# Nanobody mutations at a helical face of an acyl carrier protein

The binder covers a largely helical surface of an acyl carrier protein from Actinomycetes, where charged side chains lie among nonpolar ones. All structures here are computational predictions, and all outcomes come from evaluating their interfaces rather than from measurement.

Target sequence: ATTPVPLPAQSTDDTGTPWRDALAGLPPAERRHRVMDLVRLRTATVLGHSDPAAIEPHRGFTALGFDSLASVRLRTALAETTGLTLPSSVVFDHPDPAALTDYLVTRLDGAHAPARP

Starting nanobody sequence: QVQLVESGGGLVQAGGSLRLSCAASGSISNIGSIGWYRQAPGKERELVAAISLSLGRTYYADSVKGRFTISRDNAKNTVYLQMNSLKPEDTAVYYCAAFDILTGRAYWGQGTQVTVSS

Structure prediction before any mutation:
């Protein structure tokens, strides 16, 4: 017999991925390292590379060979992994892996910010 | 599917040095960082140092900055923790842990005892 238990409908914050949950309790610098690793691995994958070491943090996505399709693929992969809702323009607005990492860290930190007391 | 093997622990006098090694094997293509944690009896496990395998960027807890150095060798499958100016409060079991980039899953080694005598 099958016993799947569907998750209830989510109400708000685009949260709750296992990847995101694993960041809880880490020091800020370690969280940034984890986000940078994710951005570089996903970027390498979109470009057909197997090794994120080829993705220099300050080299622009255009210089890495991104076109509009690659940008959509990267945004989609990052949104899926992080649970964030990302603007369609996110790769354009944050044009290298380091800038994109800083943006994602800000978004992830903001999503963990406590409600006003 | 990731195996971590620590070595290099032991007994050392205060002010001395030890070098811990963490050898990683198995399906390591998605491992983004390796970190060293320690746990003293009756204390919580704490992150001591970590290194990003793709960038080489490092993290150190405040209690060890300036005394400990994390590094990796040219083969990229072994991470070291050089521990200098050791103090009795550094006494703990030291664990190496590896973290999957995509899932955040942690893989743990067996631990190696470091004991610093006064």
């Amino acid at each position: 017999a099958t016993t799947p238990v569907p998750l209830p409908a989510q109400s708000t914050d685009d949260t709750g991925t296992p990847w995101r949950d694993a960041l809880a309790g880490l020091p800020p610098a370690e969280r940034r390292h984890r986000v940078m690793d994710l951005v570089r691995l996903r970027t390498a994958t979109v470009l057909g590379h197997s090794d994120p070491a080829a993705i220099e943090p300050h080299r622009g996505f255009t210089a890495l060979g991104f076109d509009s399709l690659a940008s959509v693929r990267l945004r989609t992969a990052l949104a899926e992994t992080t649970g964030l809702t990302l603007p369609s323009s996110v790769v354009f607005d944050h044009p290298d892996p380091a800038a994109l990492t800083d943006y994602l860290v800000t978004r992830l930190d903001g999503a963990h910010a406590p409600a006003r007391p | 599917q990731v195996q971590l093997v620590e070595s290099g622990g032991g007994l050392v006098q205060a002010g001395g040095s030890l070098r811990l090694s963490c050898a990683a094997s198995g399906s390591i293509s998605n491992i983004g960082s390796i970190g060293w944690y320690r746990q003293a009896p009756g204390k919580e496990r704490e992150l001591v140092a970590a290194i990003s395998l793709s960038l080489g960027r490092t993290y150190y807890a405040d209690s060890v900055k300036g005394r400990f150095t994390i590094s990796r060798d040219n083969a990229k499958n072994t991470v070291y923790l050089q521990m200098n100016s050791l103090k009795p409060e550094d006494t703990a079991v030291y664990y190496c842990a590896a973290f999957d980039i995509l899932t955040g899953r942690a893989y743990w080694g067996q631990g190696t005892q470091v004991t610093v005598s006064s």

Numbering is sequential along each chain, not by an antibody scheme. In the binder's CDR3, F99 lies against target R34, I101 against target D37, L38 and L41, and L102 against target L41 and R42. The backbone of I101 also hydrogen-bonds to target W19. In CDR2, S54 hydrogen-bonds to target D37 and R40, and L55 rests on target M36, R40 and P57. Binder Y59 and framework L47 meet target P27.

Each step mutates the parent, meaning the best design so far, and is compared with it.

## 1. S to D at position 33

With S to D at position 33, the binder's predicted hold on the target loosens. In the parent, this CDR1 serine only grazes target E30, R34 and D37. The variant cannot be placed reliably, so its contacts are unknown. A carboxylate might pair with R34, but repulsion from the acidic E30 and D37 may outweigh that attraction. Serine stays.

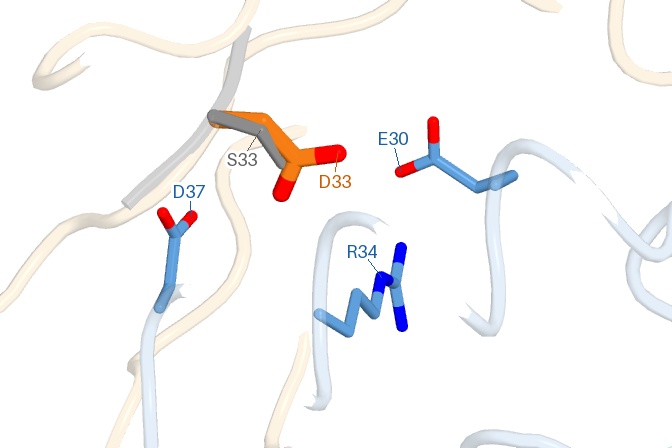
S to D at binder position 33 near target E30, R34 and D37, with the old side chain gray, the new one orange and target residues blue. Throughout, dashed lines are the polar contacts of just the one model drawn; only those that persist from model to model count as bonds in the text.

## 2. F to L at position 99

For the variant with F to L at position 99, the interface is predicted to bind far worse. The parent's CDR3 ring rests against target R34, whereas the variant finds no dependable binding arrangement. Leucine is also hydrophobic, but it is smaller and lacks the flat face that suits an arginine neighbour. Phenylalanine is kept.

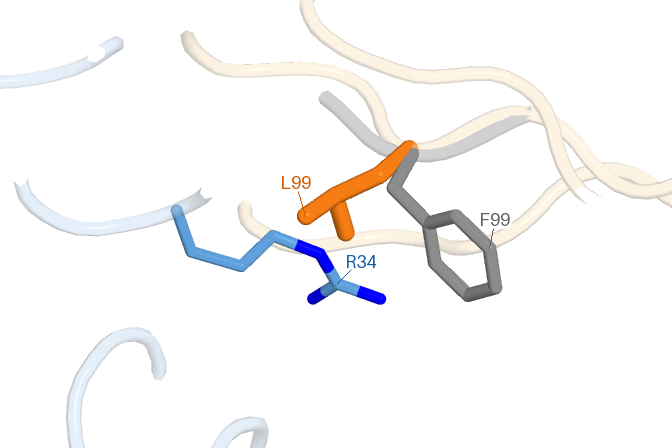
F to L at position 99, laid onto the parent's pose, with target R34.

## 3. A to Y at position 106

The variant with A to Y at position 106 is a better predicted binder than the parent. The CDR3 alanine makes no lasting contact with the target. Tyrosine reaches target A22, lying against it and hydrogen-bonding to its backbone, and also hydrogen-bonds to target R34. A longer side chain with a polar tip appears to put an idle position to use. This variant becomes the parent.

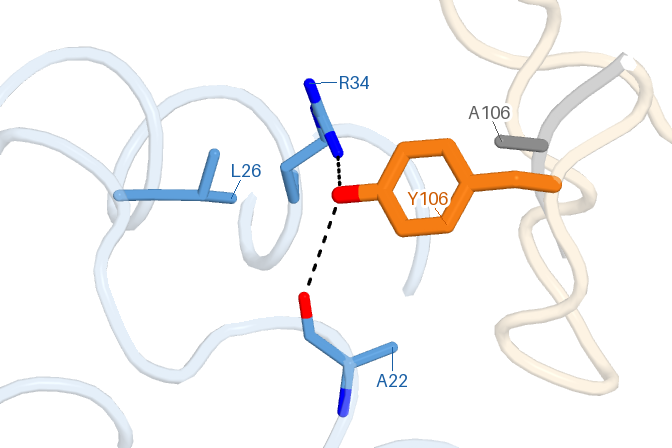
A to Y at position 106, with target A22, L26 and R34.

## 4. G to N at position 104

Following G to N at position 104, predicted binding is greatly reduced. The CDR3 glycine just brushes target W19 and A22, and the variant's placement is uncertain. Glycine needs little room and permits backbone angles that most residues disfavour, so asparagine may crowd the target or reshape the loop. The mutation is dropped.

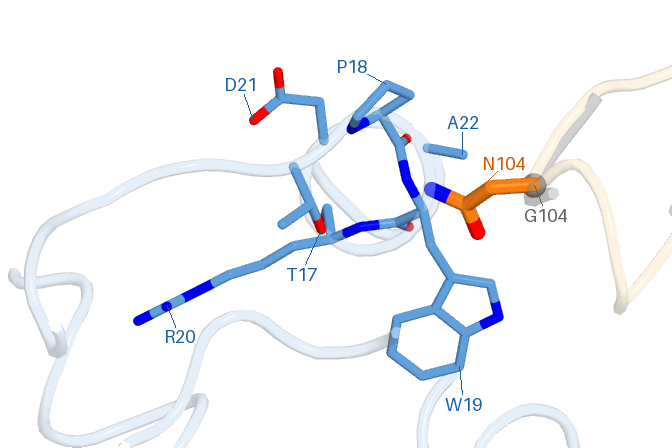
G to N at position 104, laid onto the parent's pose, with the target stretch from T17 to A22.

## 5. L to E at position 55 and F to V at position 99

Combining L to E at position 55 with F to V at position 99 brings a large predicted loss of affinity. In the parent, binder L55 lies along target R40, and binder F99 against target L23 and R34. No trustworthy pose emerges for the variant. Glutamate could in principle pair with R40 but gives up nonpolar surface, while valine is much shorter than phenylalanine. Their effects cannot be separated, and neither is kept.

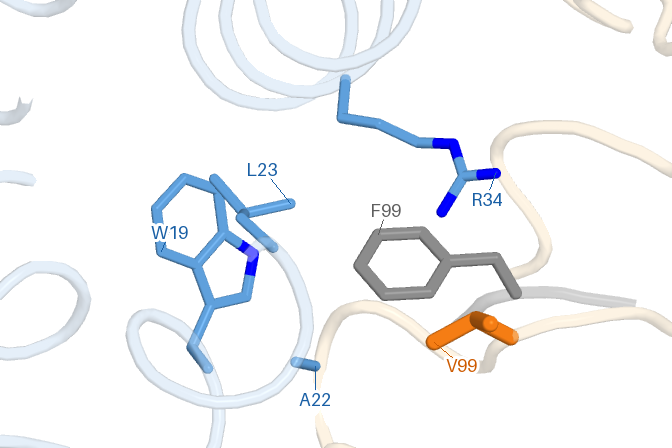
F to V at position 99, laid onto the parent's pose, with target W19, A22, L23 and R34.

## 6. S to D at position 54

With S to D at position 54, the modelled hold on the target loosens sharply. The parent's CDR2 serine hydrogen-bonds to target D37, and the variant has no well-defined pose. Aspartate cannot normally donate that bond and would set one negative charge beside another, probably more than the nearby target R40 can offset. Serine stays.

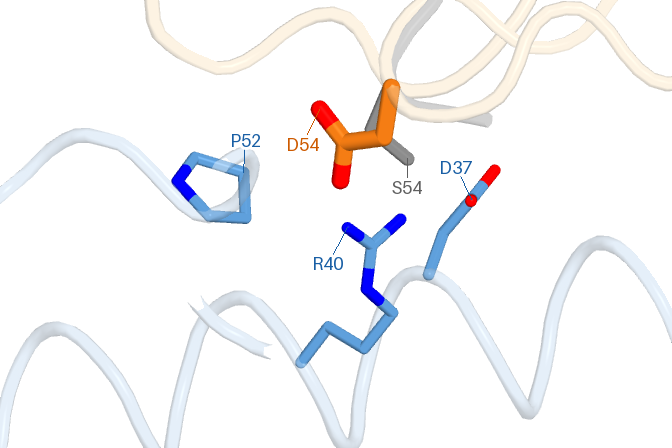
S to D at position 54, laid onto the parent's pose, with target D37, R40 and P52.

## 7. F to Y at position 99

For the variant with F to Y at position 99, the interface is expected to bind far worse. Only a hydroxyl is added to the ring that meets target L23 and R34, yet the binder can no longer be positioned with confidence. An aromatic ring alone is evidently not enough. Together with the leucine result, this suggests a site that fits phenylalanine closely, and phenylalanine remains.

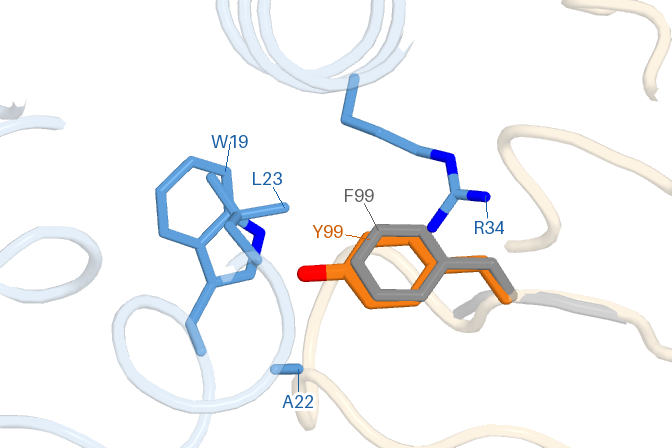
F to Y at position 99, laid onto the parent's pose, with target W19, A22, L23 and R34.

## 8. L to S at position 55 and Y to D at position 59

The variant with L to S at position 55 and Y to D at position 59 is a worse predicted binder than the parent. Binder L55 rests on target R40, whereas serine keeps no steady contact. Binder Y59 covers target P27, whereas aspartate hydrogen-bonds to target H33 and presses against the like-charged target E30.

The pose also shifts: binder L47 gains contact with target L26, and binder S52 loses its hydrogen bond to target D37. Lost packing and charge repulsion may both contribute, but neither mutation is isolated. Both are discarded.

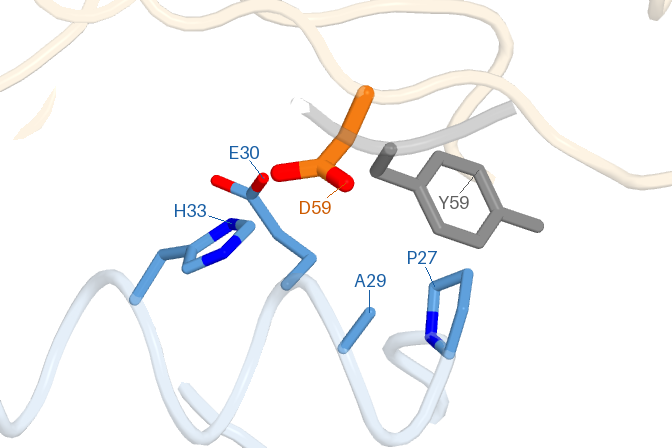
Y to D at position 59, with target P27, A29, E30 and H33.

## 9. L to I at position 55 and F to E at position 99

Following L to I at position 55 and F to E at position 99, computed binding is greatly reduced. The parent's leucine meets target R40 and its phenylalanine meets target L23 and R34, but the variant has no reliable placement. Isoleucine changes only the branching, while glutamate replaces a nonpolar ring with a charge. Earlier results make position 99 the likelier cause, although isoleucine is not tested alone. The parent stands.

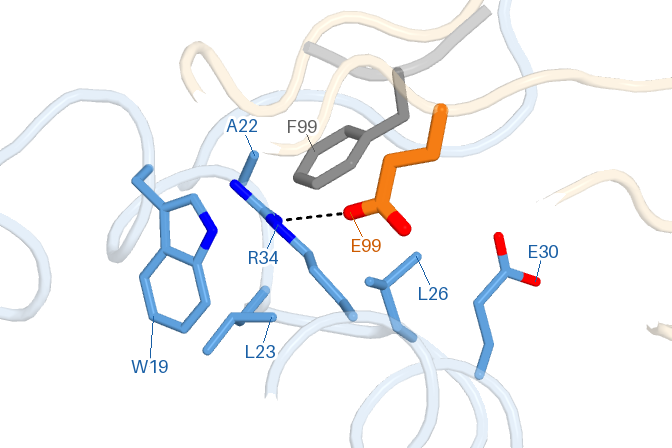
F to E at position 99, with target W19, A22, L23, L26, E30 and R34.

## 10. S to G at position 33

S to G at position 33 gives a large predicted loss of affinity. In the current parent, this serine hydrogen-bonds to target R34. Glycine removes the hydroxyl and frees the backbone, and the variant's pose is unresolved. Since aspartate also fares poorly here, a small, neutral side chain seems to suit this spot. Serine is retained.

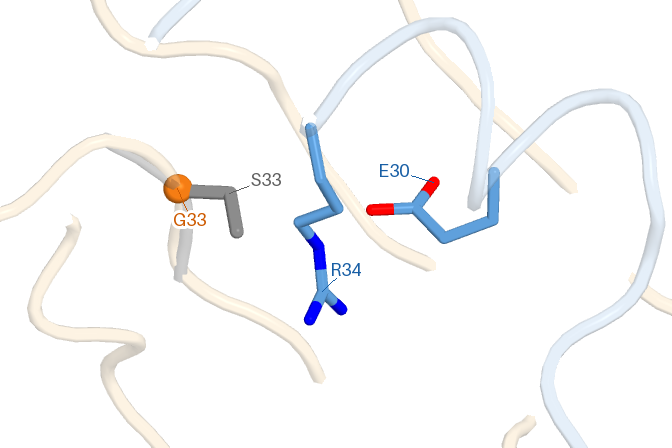
S to G at position 33, laid onto the parent's pose, with target E30 and R34.

## 11. S to G at position 54 and F to R at position 99

With S to G at position 54 and F to R at position 99, the predicted hold loosens greatly. Glycine cannot supply the serine's side-chain hydrogen bond to target D37. Arginine replaces the ring lying against target L23 and R34, and could repel the latter. The model yields no credible pose, and either mutation could be responsible. Neither is carried forward.

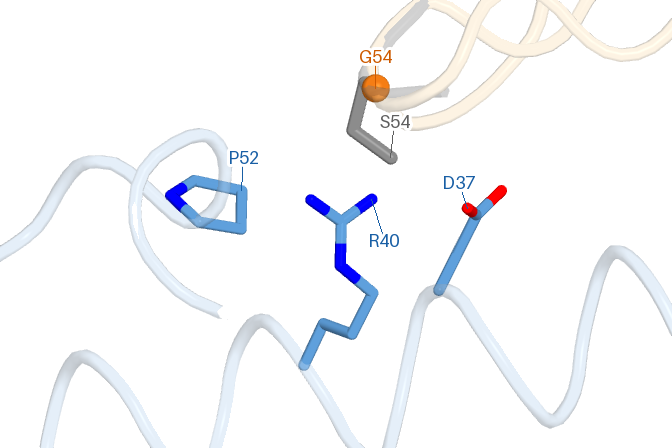
S to G at position 54, laid onto the parent's pose, with target D37, R40 and P52.

## 12. N to S at position 30 and I to L at position 101

For the variant with N to S at position 30 and I to L at position 101, the interface is predicted to bind better. In CDR1, serine only skims target L41, as asparagine does. In CDR3, leucine preserves isoleucine's backbone hydrogen bond to target W19 and its packing against target D37, L38 and L41.

Elsewhere, binder F99 gains contact with target W19, which may reflect a subtle settling of CDR3. The mutated residues' own contacts do not explain the gain, and neither can be credited alone. Both enter the new parent.

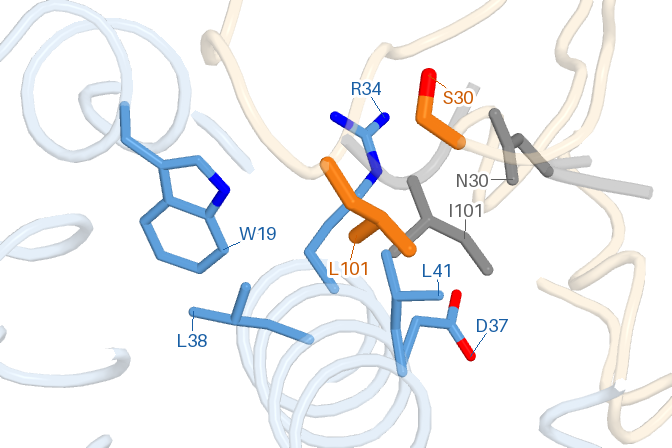
I to L at position 101 and N to S at position 30, with target W19, R34, D37, L38 and L41.

## 13. F to L at position 99 and D to E at position 100

The variant with F to L at position 99 and D to E at position 100 is a far worse predicted binder than the parent. Binder F99 now nestles against target W19, A22 and R34, while binder D100 only grazes W19. The variant cannot be placed with any certainty. Leucine alone is damaging in step 2 and may account for this result, leaving the longer glutamate's effect unknown. Both are dropped.

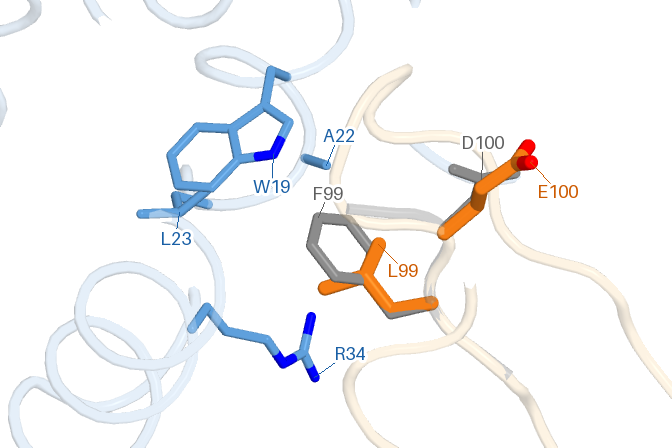
F to L at position 99 and D to E at position 100, laid onto the parent's pose, with target W19, A22, L23 and R34.

## 14. A to K at position 50

Following A to K at position 50, expected binding falls steeply. The CDR2 alanine has only a glancing contact with target E30. Lysine might form a salt bridge there, but no dependable pose is found. Its long chain may lack room, or its charge may come too near target R34. Alanine stays.

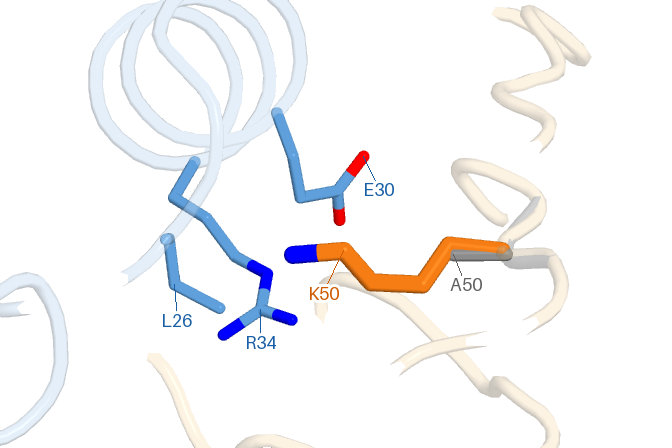
A to K at position 50, laid onto the parent's pose, with target L26, E30 and R34.

## 15. Y to R at position 106

Y to R at position 106 produces a large predicted loss of affinity. The parent's tyrosine hydrogen-bonds to target R34. Arginine instead bonds to the backbone of target A22 and brings its positive charge close to R34. Binder S54 gains contact with target P52, while binder S33 loses its hydrogen bond to R34. Repulsion between the arginines plausibly outweighs the new contacts, and the parent is unchanged.

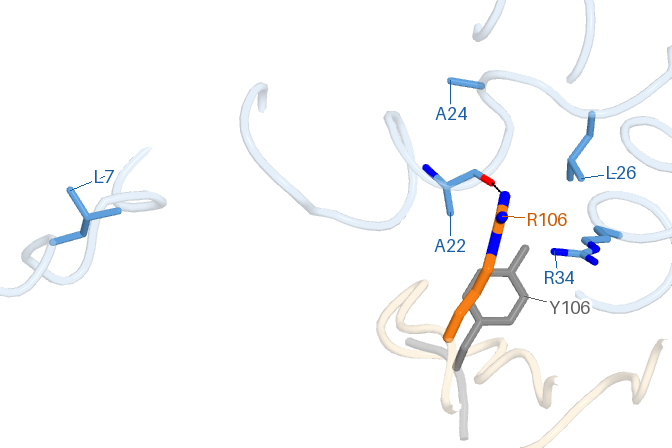
Y to R at position 106, with target L7, A22, A24, L26 and R34.

## 16. Y to D at position 106

With Y to D at position 106, the predicted hold on the target tightens. Tyrosine's hydrogen bond to target R34 gives way to only a faint contact by aspartate, and binder S33 again loses its bond to R34. The contacts therefore do not explain the gain. Longer-range attraction to R34 would fit the contrast with arginine, but no salt bridge is seen. Aspartate is carried forward.

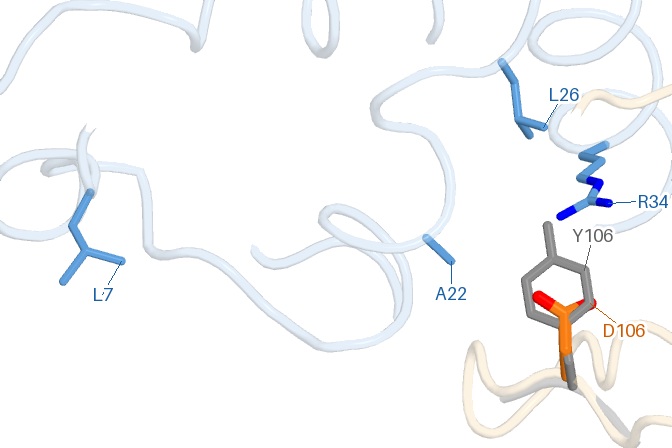
Y to D at position 106, with target L7, A22, L26 and R34.

## The resulting design

The best design comes from step 16. Relative to the start, it carries N to S at position 30, I to L at position 101 and A to D at position 106. Its interface is modelled with confidence, and its predicted binding is far better than that of the starting nanobody.

Final sequence: QVQLVESGGGLVQAGGSLRLSCAASGSISSIGSIGWYRQAPGKERELVAAISLSLGRTYYADSVKGRFTISRDNAKNTVYLQMNSLKPEDTAVYYCAAFDLLTGRDYWGQGTQVTVSS

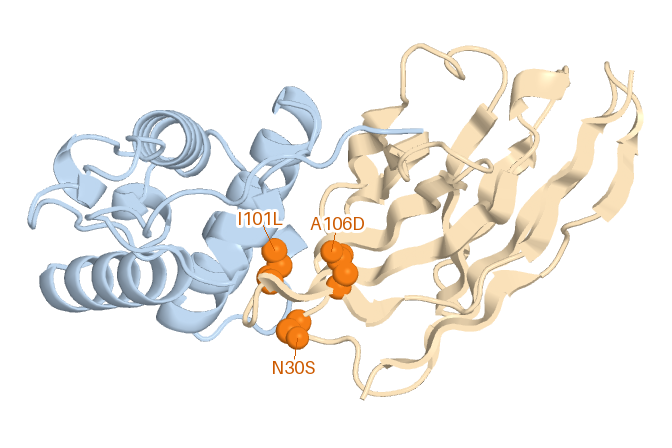
The whole final complex, with the target pale blue, the binder pale orange and side chains that differ from the start as orange spheres.

## What the predictions favor

The predictions favor a nonpolar CDR3 core. Binder F99 lies against target W19, A22 and R34, and every variant replacing it fares far worse. Binder L101 covers target D37, L38 and L41 while its backbone bonds to W19, and binder L102 adds contact with L41.

Around this core, the models favor neutral hydroxyl groups facing charged target residues: binder S52 bonds to D37, S54 to R40 and framework Y37 to R34. Binder L55 supplies packing against target R40 and P57, Y59 against P27, and L47 against E30. Binder R57 rests on target H33 despite the like charge of nearby R32.

Near target R34, position 106 does best with aspartate and also benefits from tyrosine, but fares badly with arginine. The predictions favor keeping S33, A50, S54 and G104 as they are. They argue against added bulk at positions 50 and 104, and against acidic side chains at positions 33 and 54, where target E30 or D37 lies close by.